# Mutational analysis of a nanobody designed against a Lacal_2735 family protein

The target was a Lacal_2735 family protein from Flavobacteriaceae.

Target sequence: MFKFLRSESKKTPLAHLDELFKQTISKLPVNEQIAYCQRLIESSKYQLTQQCPKKDSSYLKGLILAADDEIQKLSSITTD

Starting nanobody, numbered sequentially along the chain: QVQLVESGGGLVQAGGSLRLSCAASRYSFSLVNTAWFRRAPGKEREFVAAIRGNGDSTYYADSVKGRFTISRDHAKNTVSLQMNSLRPEDTAVYYCAIIPPGFSLISPGTMLYWGQGTRVTVSA

Here is the predicted structure of the unmutated complex.
């Protein structure tokens, strides 16, 4: 039970939320993937400051968390 | 890097036409929404037109409705802006930009990538 509820089960991967990332960005050099994720976070935060429906707010917050997680994973690779 | 490249700008007399094109490297316009913005000298960027990657629904600023048409060529993977009945006030640098699905189409703050711009000058 507990092993199936690891922290990843609470974080949706960015590729499941963002088709552009899945099909295109994830195939680029790592530094470009990080730059994209940073832009996506900034854009999502900006959109949250606009008047948006509650369901869109949840989606945007999910994108921010997924993109931030992706940056963390990618950053550990580039330290080589 | 993801790049957007505009082309088709130039000098044209009032009443004339131009067709702008936006080409993308490394991705399909079907995966994003695409918008055209313009910036006249001394002014802020303003929304011109947008097209959704899903279903090709189109949106226009009131100032260009009936004169401008945005379209997508799926085979060439380009987004175009056909500009007819041009007026001197259409003079600007025109930029294409892409946005994630579900984001505001008319706000520059939501855009992920911008092109370098193409200049359109409409003489009286």
């Amino acid at each position: 039970m507990f092993k199936f509820l690891r922290s990843e089960s609470k974080k949706t991967p960015l590729a499941h939320l963002d088709e552009l990332f899945k099909q295109t960005i994830s195939k680029l050099p790592v530094n470009e993937q990080i730059a994209y994720c940073q832009r996506l976070i900034e854009s999502s935060k900006y959109q949250l400051t606009q008047q948006c429906p509650k369901k869109d707010s949840s989606y945007l917050k999910g994108l921010i968390l997924a993109a931030d997680d992706e940056i963390q994973k990618l950053s550990s690779i580039t330290t080589d | 890097q993801v790049q957007l490249v505009e082309s088709g700008g130039g000098l044209v007399q009032a009443g004339g036409s131009l067709r702008l094109s936006c080409a993308a490297s490394r991705y399909s316009f079907s995966l994003v929404n695409t918008a055209w913005f313009r910036r006249a000298p001394g002014k802020e960027r303003e929304f011109v037109a947008a097209i959704r990657g899903n279903g090709d629904s189109t949106y226009y600023a009131d100032s260009v409705k009936g004169r401008f048409t945005i379209s997508r060529d799926h085979a060439k993977n380009t987004v175009s802006l056909q500009m007819n009945s041009l007026r001197p006030e259409d003079t600007a640098v025109y930029y294409c930009a892409i946005i994630p699905p579900g984001f505001s189409l008319i706000s520059p703050g939501t855009m992920l990538y911008w092109g370098q711009g193409t200049r359109v000058t409409v003489s009286a």

All structures and effects on binding were predicted computationally, and none was measured.

## CDR3 and CDR1 against the target helices

The first mutant carried tryptophan in place of Leu112 in the nanobody's CDR3, and was computed to be strongly unfavorable. Leucine had nestled against Tyr36, Arg39 and Leu40 of the target, whereas the mutant could not be placed reliably at all. The indole ring was probably too large for this site, and the starting design remained the parent sequence.

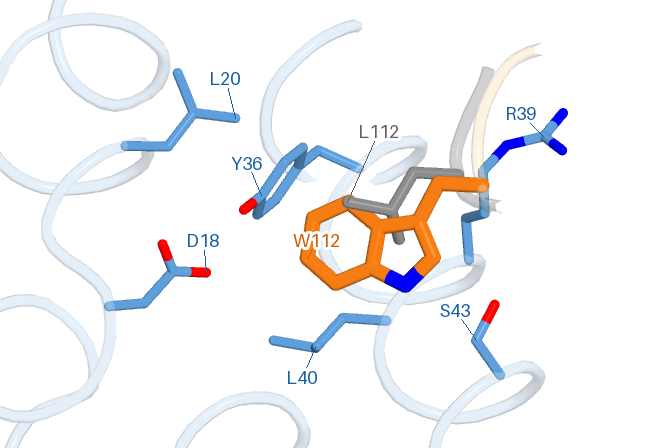
Tryptophan (orange) in place of Leu112 (gray), with target residues in blue, including Tyr36, Arg39 and Leu40. These views use one predicted model apiece and draw its polar contacts as dashes; some don't hold up in repeat predictions, and the text doesn't count them.

Glutamine in place of Arg26, in CDR1, was computed to be neutral and was not retained. Arginine had formed a salt bridge with target Glu32 and rested against Leu28, while glutamine only grazed Thr24 and Leu28. Nanobody Leu31 gained a contact with target Glu19, so the salt bridge either contributed little or was compensated for.

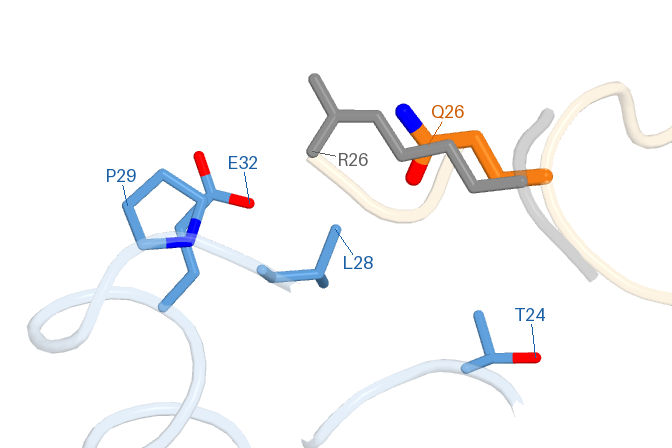
Glutamine in place of Arg26, with target Thr24, Leu28, Pro29 and Glu32.

With glutamine in place of Gly109, in CDR3, the modelled interface improved. Glycine had scarcely reached target Ser43 and Tyr46, but glutamine lay against Tyr46. Covering this aromatic residue apparently outweighed the loss of contacts from nanobody Gln1, Arg26 and Ser107 to target Glu32, Leu28 and Tyr46, respectively. This mutant became the parent sequence.

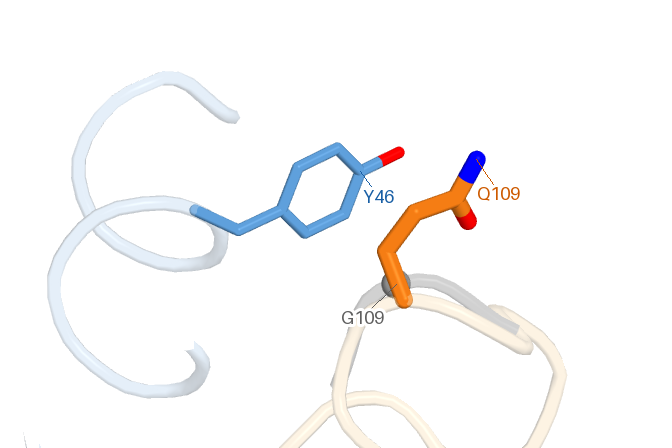
Glutamine in place of Gly109, with target Tyr46.

Asparagine in place of Thr110 made no appreciable difference to the calculation. It preserved threonine's backbone hydrogen bond to target Ser43 and its contact with Tyr46, and added a hydrogen bond to Gln47. The backbones of nanobody Gln109 and Met111 also bonded to target Arg39. The new bonds may only have repaid the cost of removing water from polar groups, and threonine was kept.

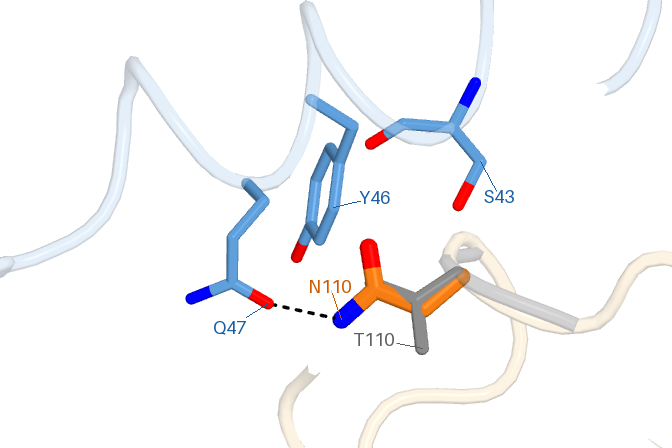
Asparagine in place of Thr110, with target Ser43, Tyr46 and Gln47.

Arginine in place of Tyr113 was predicted neither to stabilize nor to destabilize the complex. The tyrosine had leaned on target Tyr36 and Arg39, and arginine found no lasting partner. This loss may have been offset elsewhere, since nanobody Arg26 regained target Leu28 and the backbones of Gln109 and Met111 bonded to target Arg39. The parent sequence was unchanged.

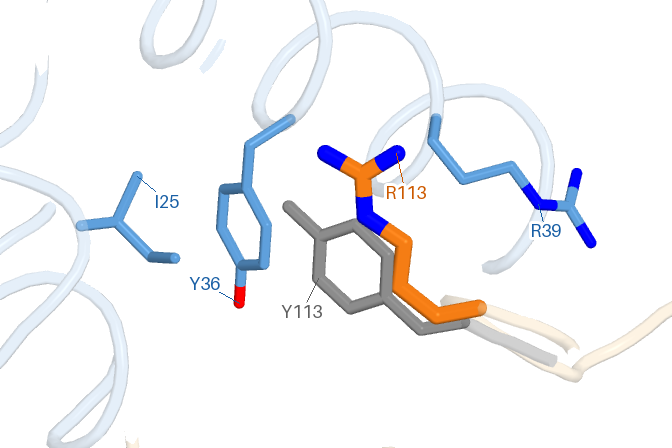
Arginine in place of Tyr113, with target Ile25, Tyr36 and Arg39.

The calculation disfavored serine in place of Gln109, and glutamine stayed. Both residues touched target Tyr46, so the pattern of contacts did not explain the difference. One inference was that serine, like glycine, was too small to cover much of the ring.

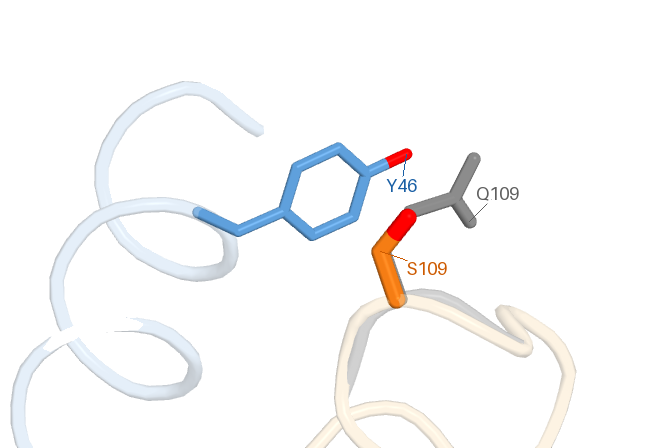
Serine in place of Gln109, with target Tyr46.

Aspartate in place of Thr110 was predicted to destabilize the complex severely and was discarded. Threonine had engaged target Ser43 and Tyr46, but no dependable binding arrangement emerged for the mutant. Because the similarly sized asparagine had been tolerated, the likely cause was the negative charge, which is costly to bury among uncharged residues.

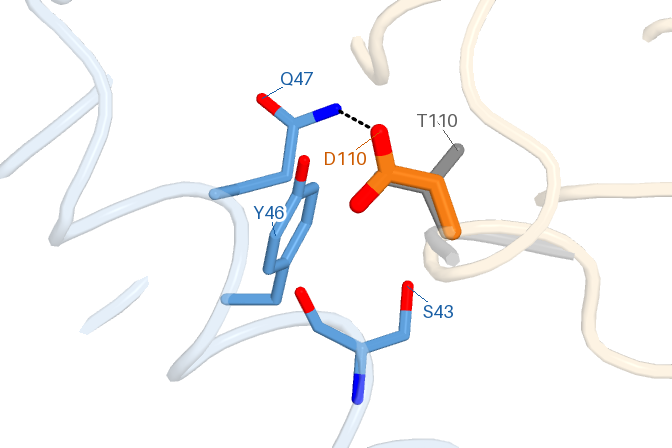
Aspartate in place of Thr110, with target Ser43, Tyr46 and Gln47.

## Aliphatic residues of CDR3

Phenylalanine in place of Ile106 was computed to have little effect and was not carried forward. Neither side chain made persistent contact with the target. The backbone hydrogen bonds from nanobody Gln109 and Met111 to target Arg39 appeared again, once more without a net benefit.

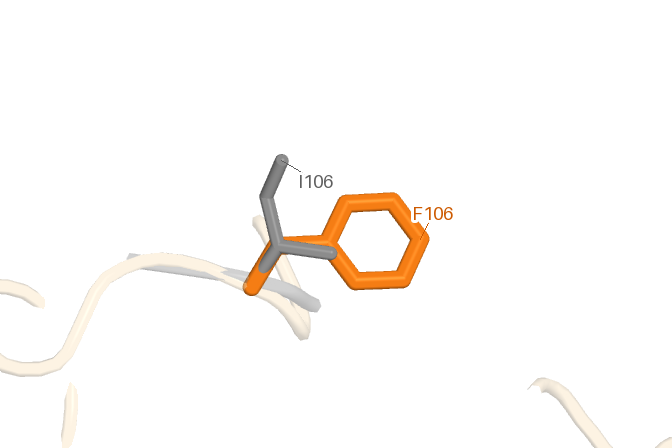
Phenylalanine in place of Ile106, with no target residue close enough to be drawn.

Valine in place of Leu105 was favored by the calculation and entered the parent sequence. Leucine had had no regular partner, whereas valine sat against target Gln50. Elsewhere in the loop, Pro101 gained contacts with target Asp18, Leu40 and Tyr59, and Phe103 lost those with target Ser43, Ser44 and Leu60. The shorter, β-branched residue may therefore have acted partly by reseating CDR3.

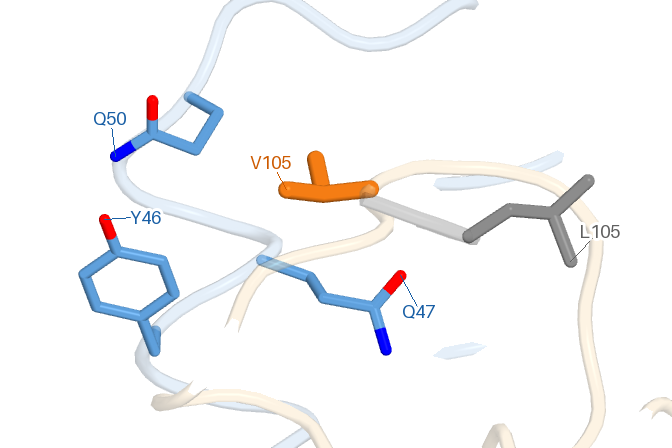
Valine in place of Leu105, with the previous nanobody superimposed on the new pose and target Tyr46, Gln47 and Gln50 shown.

Glutamate in place of Ile99 was predicted to stabilize the complex and was also adopted. Neither residue held a contact with the target, which suggested an indirect effect. Nanobody Phe103 recovered target Ser43 and Ser44, and Leu31 reached target Glu19. In exchange, nanobody Tyr27, Val32 and Pro101 drew away from target Thr24, Leu20 and Asp18, respectively. These mixed changes offered no clear explanation.

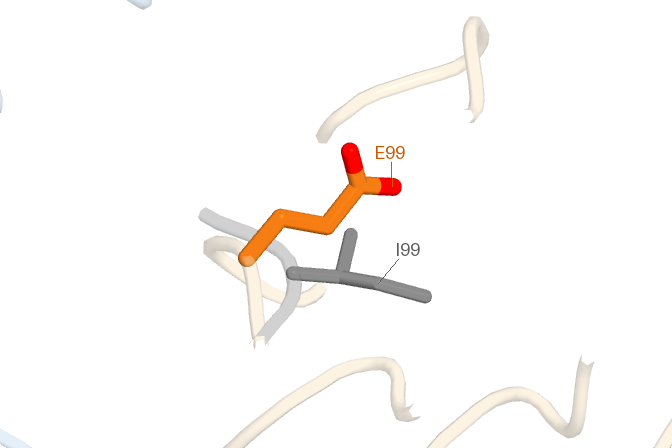
Glutamate in place of Ile99, with no target residue close enough to be drawn.

## The surface around target Leu20, Tyr36 and Arg39

With histidine in place of Val32, in CDR1, the modelled interface deteriorated. Valine had only brushed target Leu20, while histidine pressed against it and formed a hydrogen bond with Asp18. However, target Arg39 exchanged its bonds to the backbones of nanobody Gln109 and Met111 for interactions with Leu112 and Tyr113. This rearrangement may have cost more than histidine provided, and valine was kept.

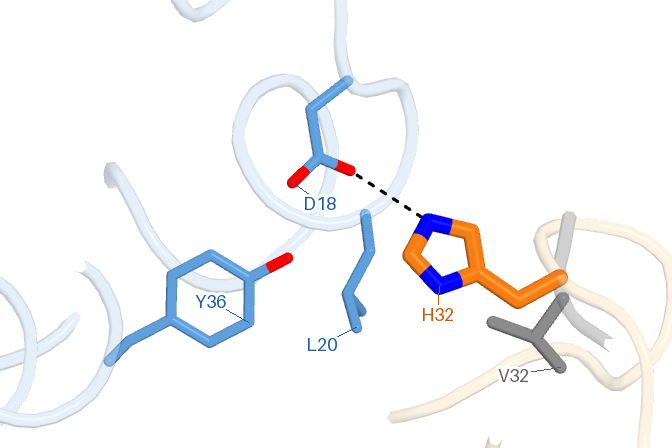
Histidine in place of Val32, with target Asp18, Leu20 and Tyr36.

Tyrosine in place of Leu112 was strongly disfavored by the calculation and was dropped. It maintained leucine's contacts with target Tyr36, Arg39 and Leu40, reached Leu20 and formed a hydrogen bond with Tyr36. Yet the backbone bonds from nanobody Gln109 and Met111 to target Arg39 were lost. Together with the tryptophan mutant, this suggested that a large aromatic ring at this site kept the adjoining loop from settling against the helix.

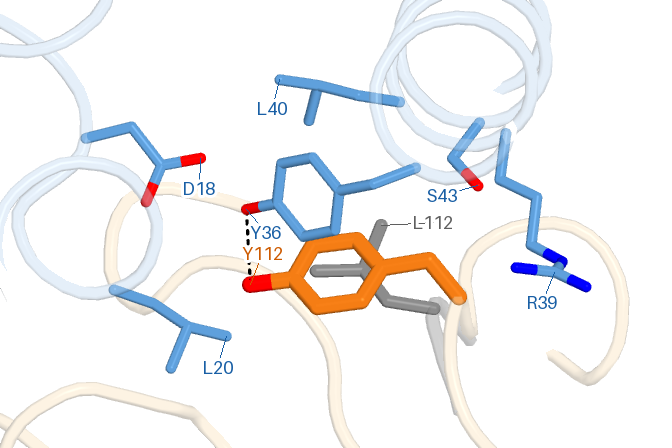
Tyrosine in place of Leu112, with target residues including Leu20, Tyr36, Arg39 and Leu40.

Histidine in place of Gln109 was computed to be roughly equivalent to the parent sequence, which was retained. The backbone hydrogen bond to target Arg39 disappeared, but the contact with Tyr46 persisted. Since histidine matched glutamine while glycine and serine fell short, sufficient size seemed to matter more here than a particular functional group.

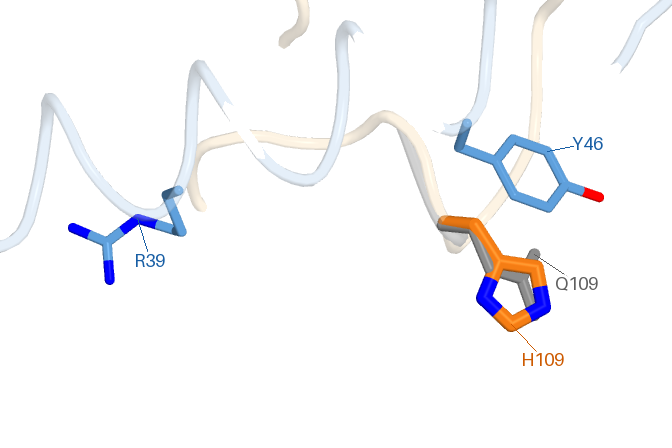
Histidine in place of Gln109, with target Arg39 and Tyr46.

## The CDR3 tip and CDR2

Proline in place of Ser107 was computed to be unfavorable and was rejected. It met target Tyr46 more fully than serine had, and nanobody Phe103 and Tyr113 gained contacts with target Leu63 and Arg39, respectively. However, Phe103 lost target Tyr59, and Val105 lost both its backbone hydrogen bond and its packing with target Gln47. Proline's restricted backbone probably distorted this part of the loop.

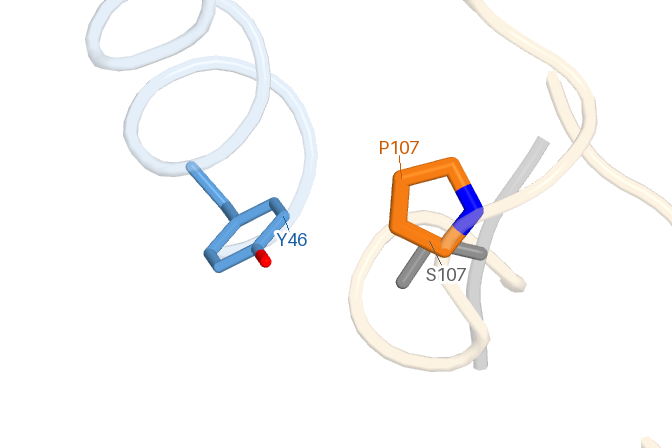
Proline in place of Ser107, with target Tyr46.

The calculation favored aspartate in place of Gly55, in CDR2, and the mutation joined the parent sequence. Neither residue engaged the target consistently, and the only new contact was between nanobody Val105 and target Gln51. An effect on loop conformation or long-range electrostatics was possible, but the contacts did not establish a cause.

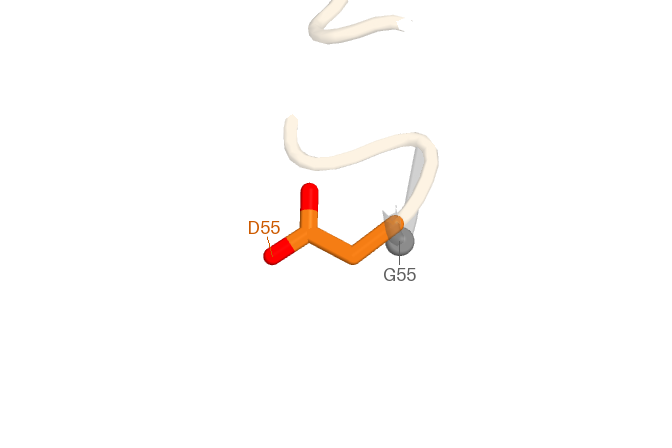
Aspartate in place of Gly55, with no target residue close enough to be drawn.

Threonine in place of Ser104 left the predicted stability essentially unchanged, and serine was kept. Both hydroxyl-bearing residues formed backbone and side-chain hydrogen bonds with target Gln47. Threonine lacked serine's contact with target Lys55, which therefore appeared dispensable.

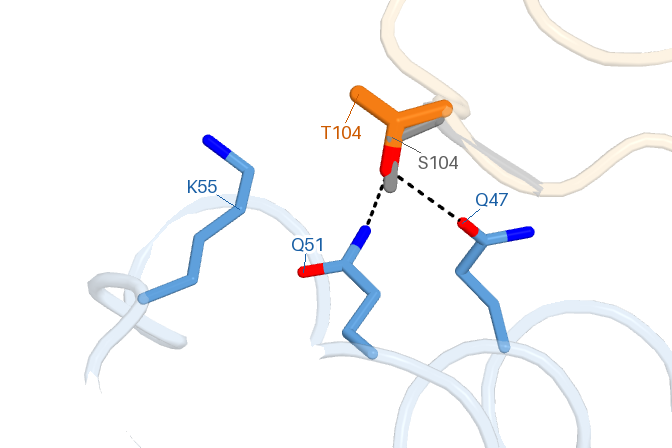
Threonine in place of Ser104, with target Gln47, Gln51 and Lys55.

## The interface as a whole

The best design combined aspartate in place of Gly55, glutamate in place of Ile99, valine in place of Leu105 and glutamine in place of Gly109. It was computed to be far more favorable than the starting nanobody, and its interface was modelled with confidence.

Final sequence: QVQLVESGGGLVQAGGSLRLSCAASRYSFSLVNTAWFRRAPGKEREFVAAIRGNDDSTYYADSVKGRFTISRDHAKNTVSLQMNSLRPEDTAVYYCAIEPPGFSVISPQTMLYWGQGTRVTVSA

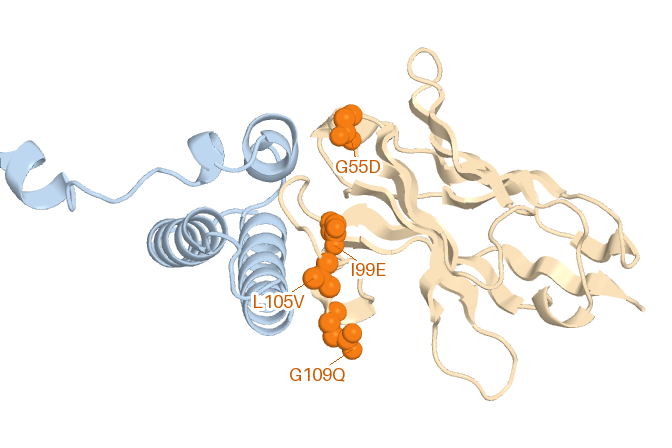
The final complex, with the target in pale blue, the nanobody in pale orange and the side chains that differ from the start as orange spheres.

The predictions favored a binder that laid CDR3 along the target helix from Tyr36 to Gln51. At one end, nanobody position 112 was best served by leucine, set against target Tyr36, Arg39 and Leu40. In the middle, target Tyr46 was best matched by a sizeable side chain at position 109, glutamine or histidine, and a small, uncharged polar one at 110, threonine or asparagine. At the other end, serine or threonine at 104 and valine at 105 supplied hydrogen bonds to target Gln47. Nanobody Phe103, which was never varied, contacted both this helix and target Tyr59 and Leu60.

Acidic residues were favored at nanobody positions 55 and 99 despite lacking stable target contacts, while positions 26, 106 and 113 each tolerated the one replacement tested. The calculations argued against large aromatic residues at 112, aspartate at 110, glycine or serine at 109, proline at 107 and histidine at 32. Mutants that gained local contacts while losing backbone hydrogen bonds from CDR3 to target Arg39 or Gln47 were disfavored, which suggested that the seating of the loop mattered more than any added contact.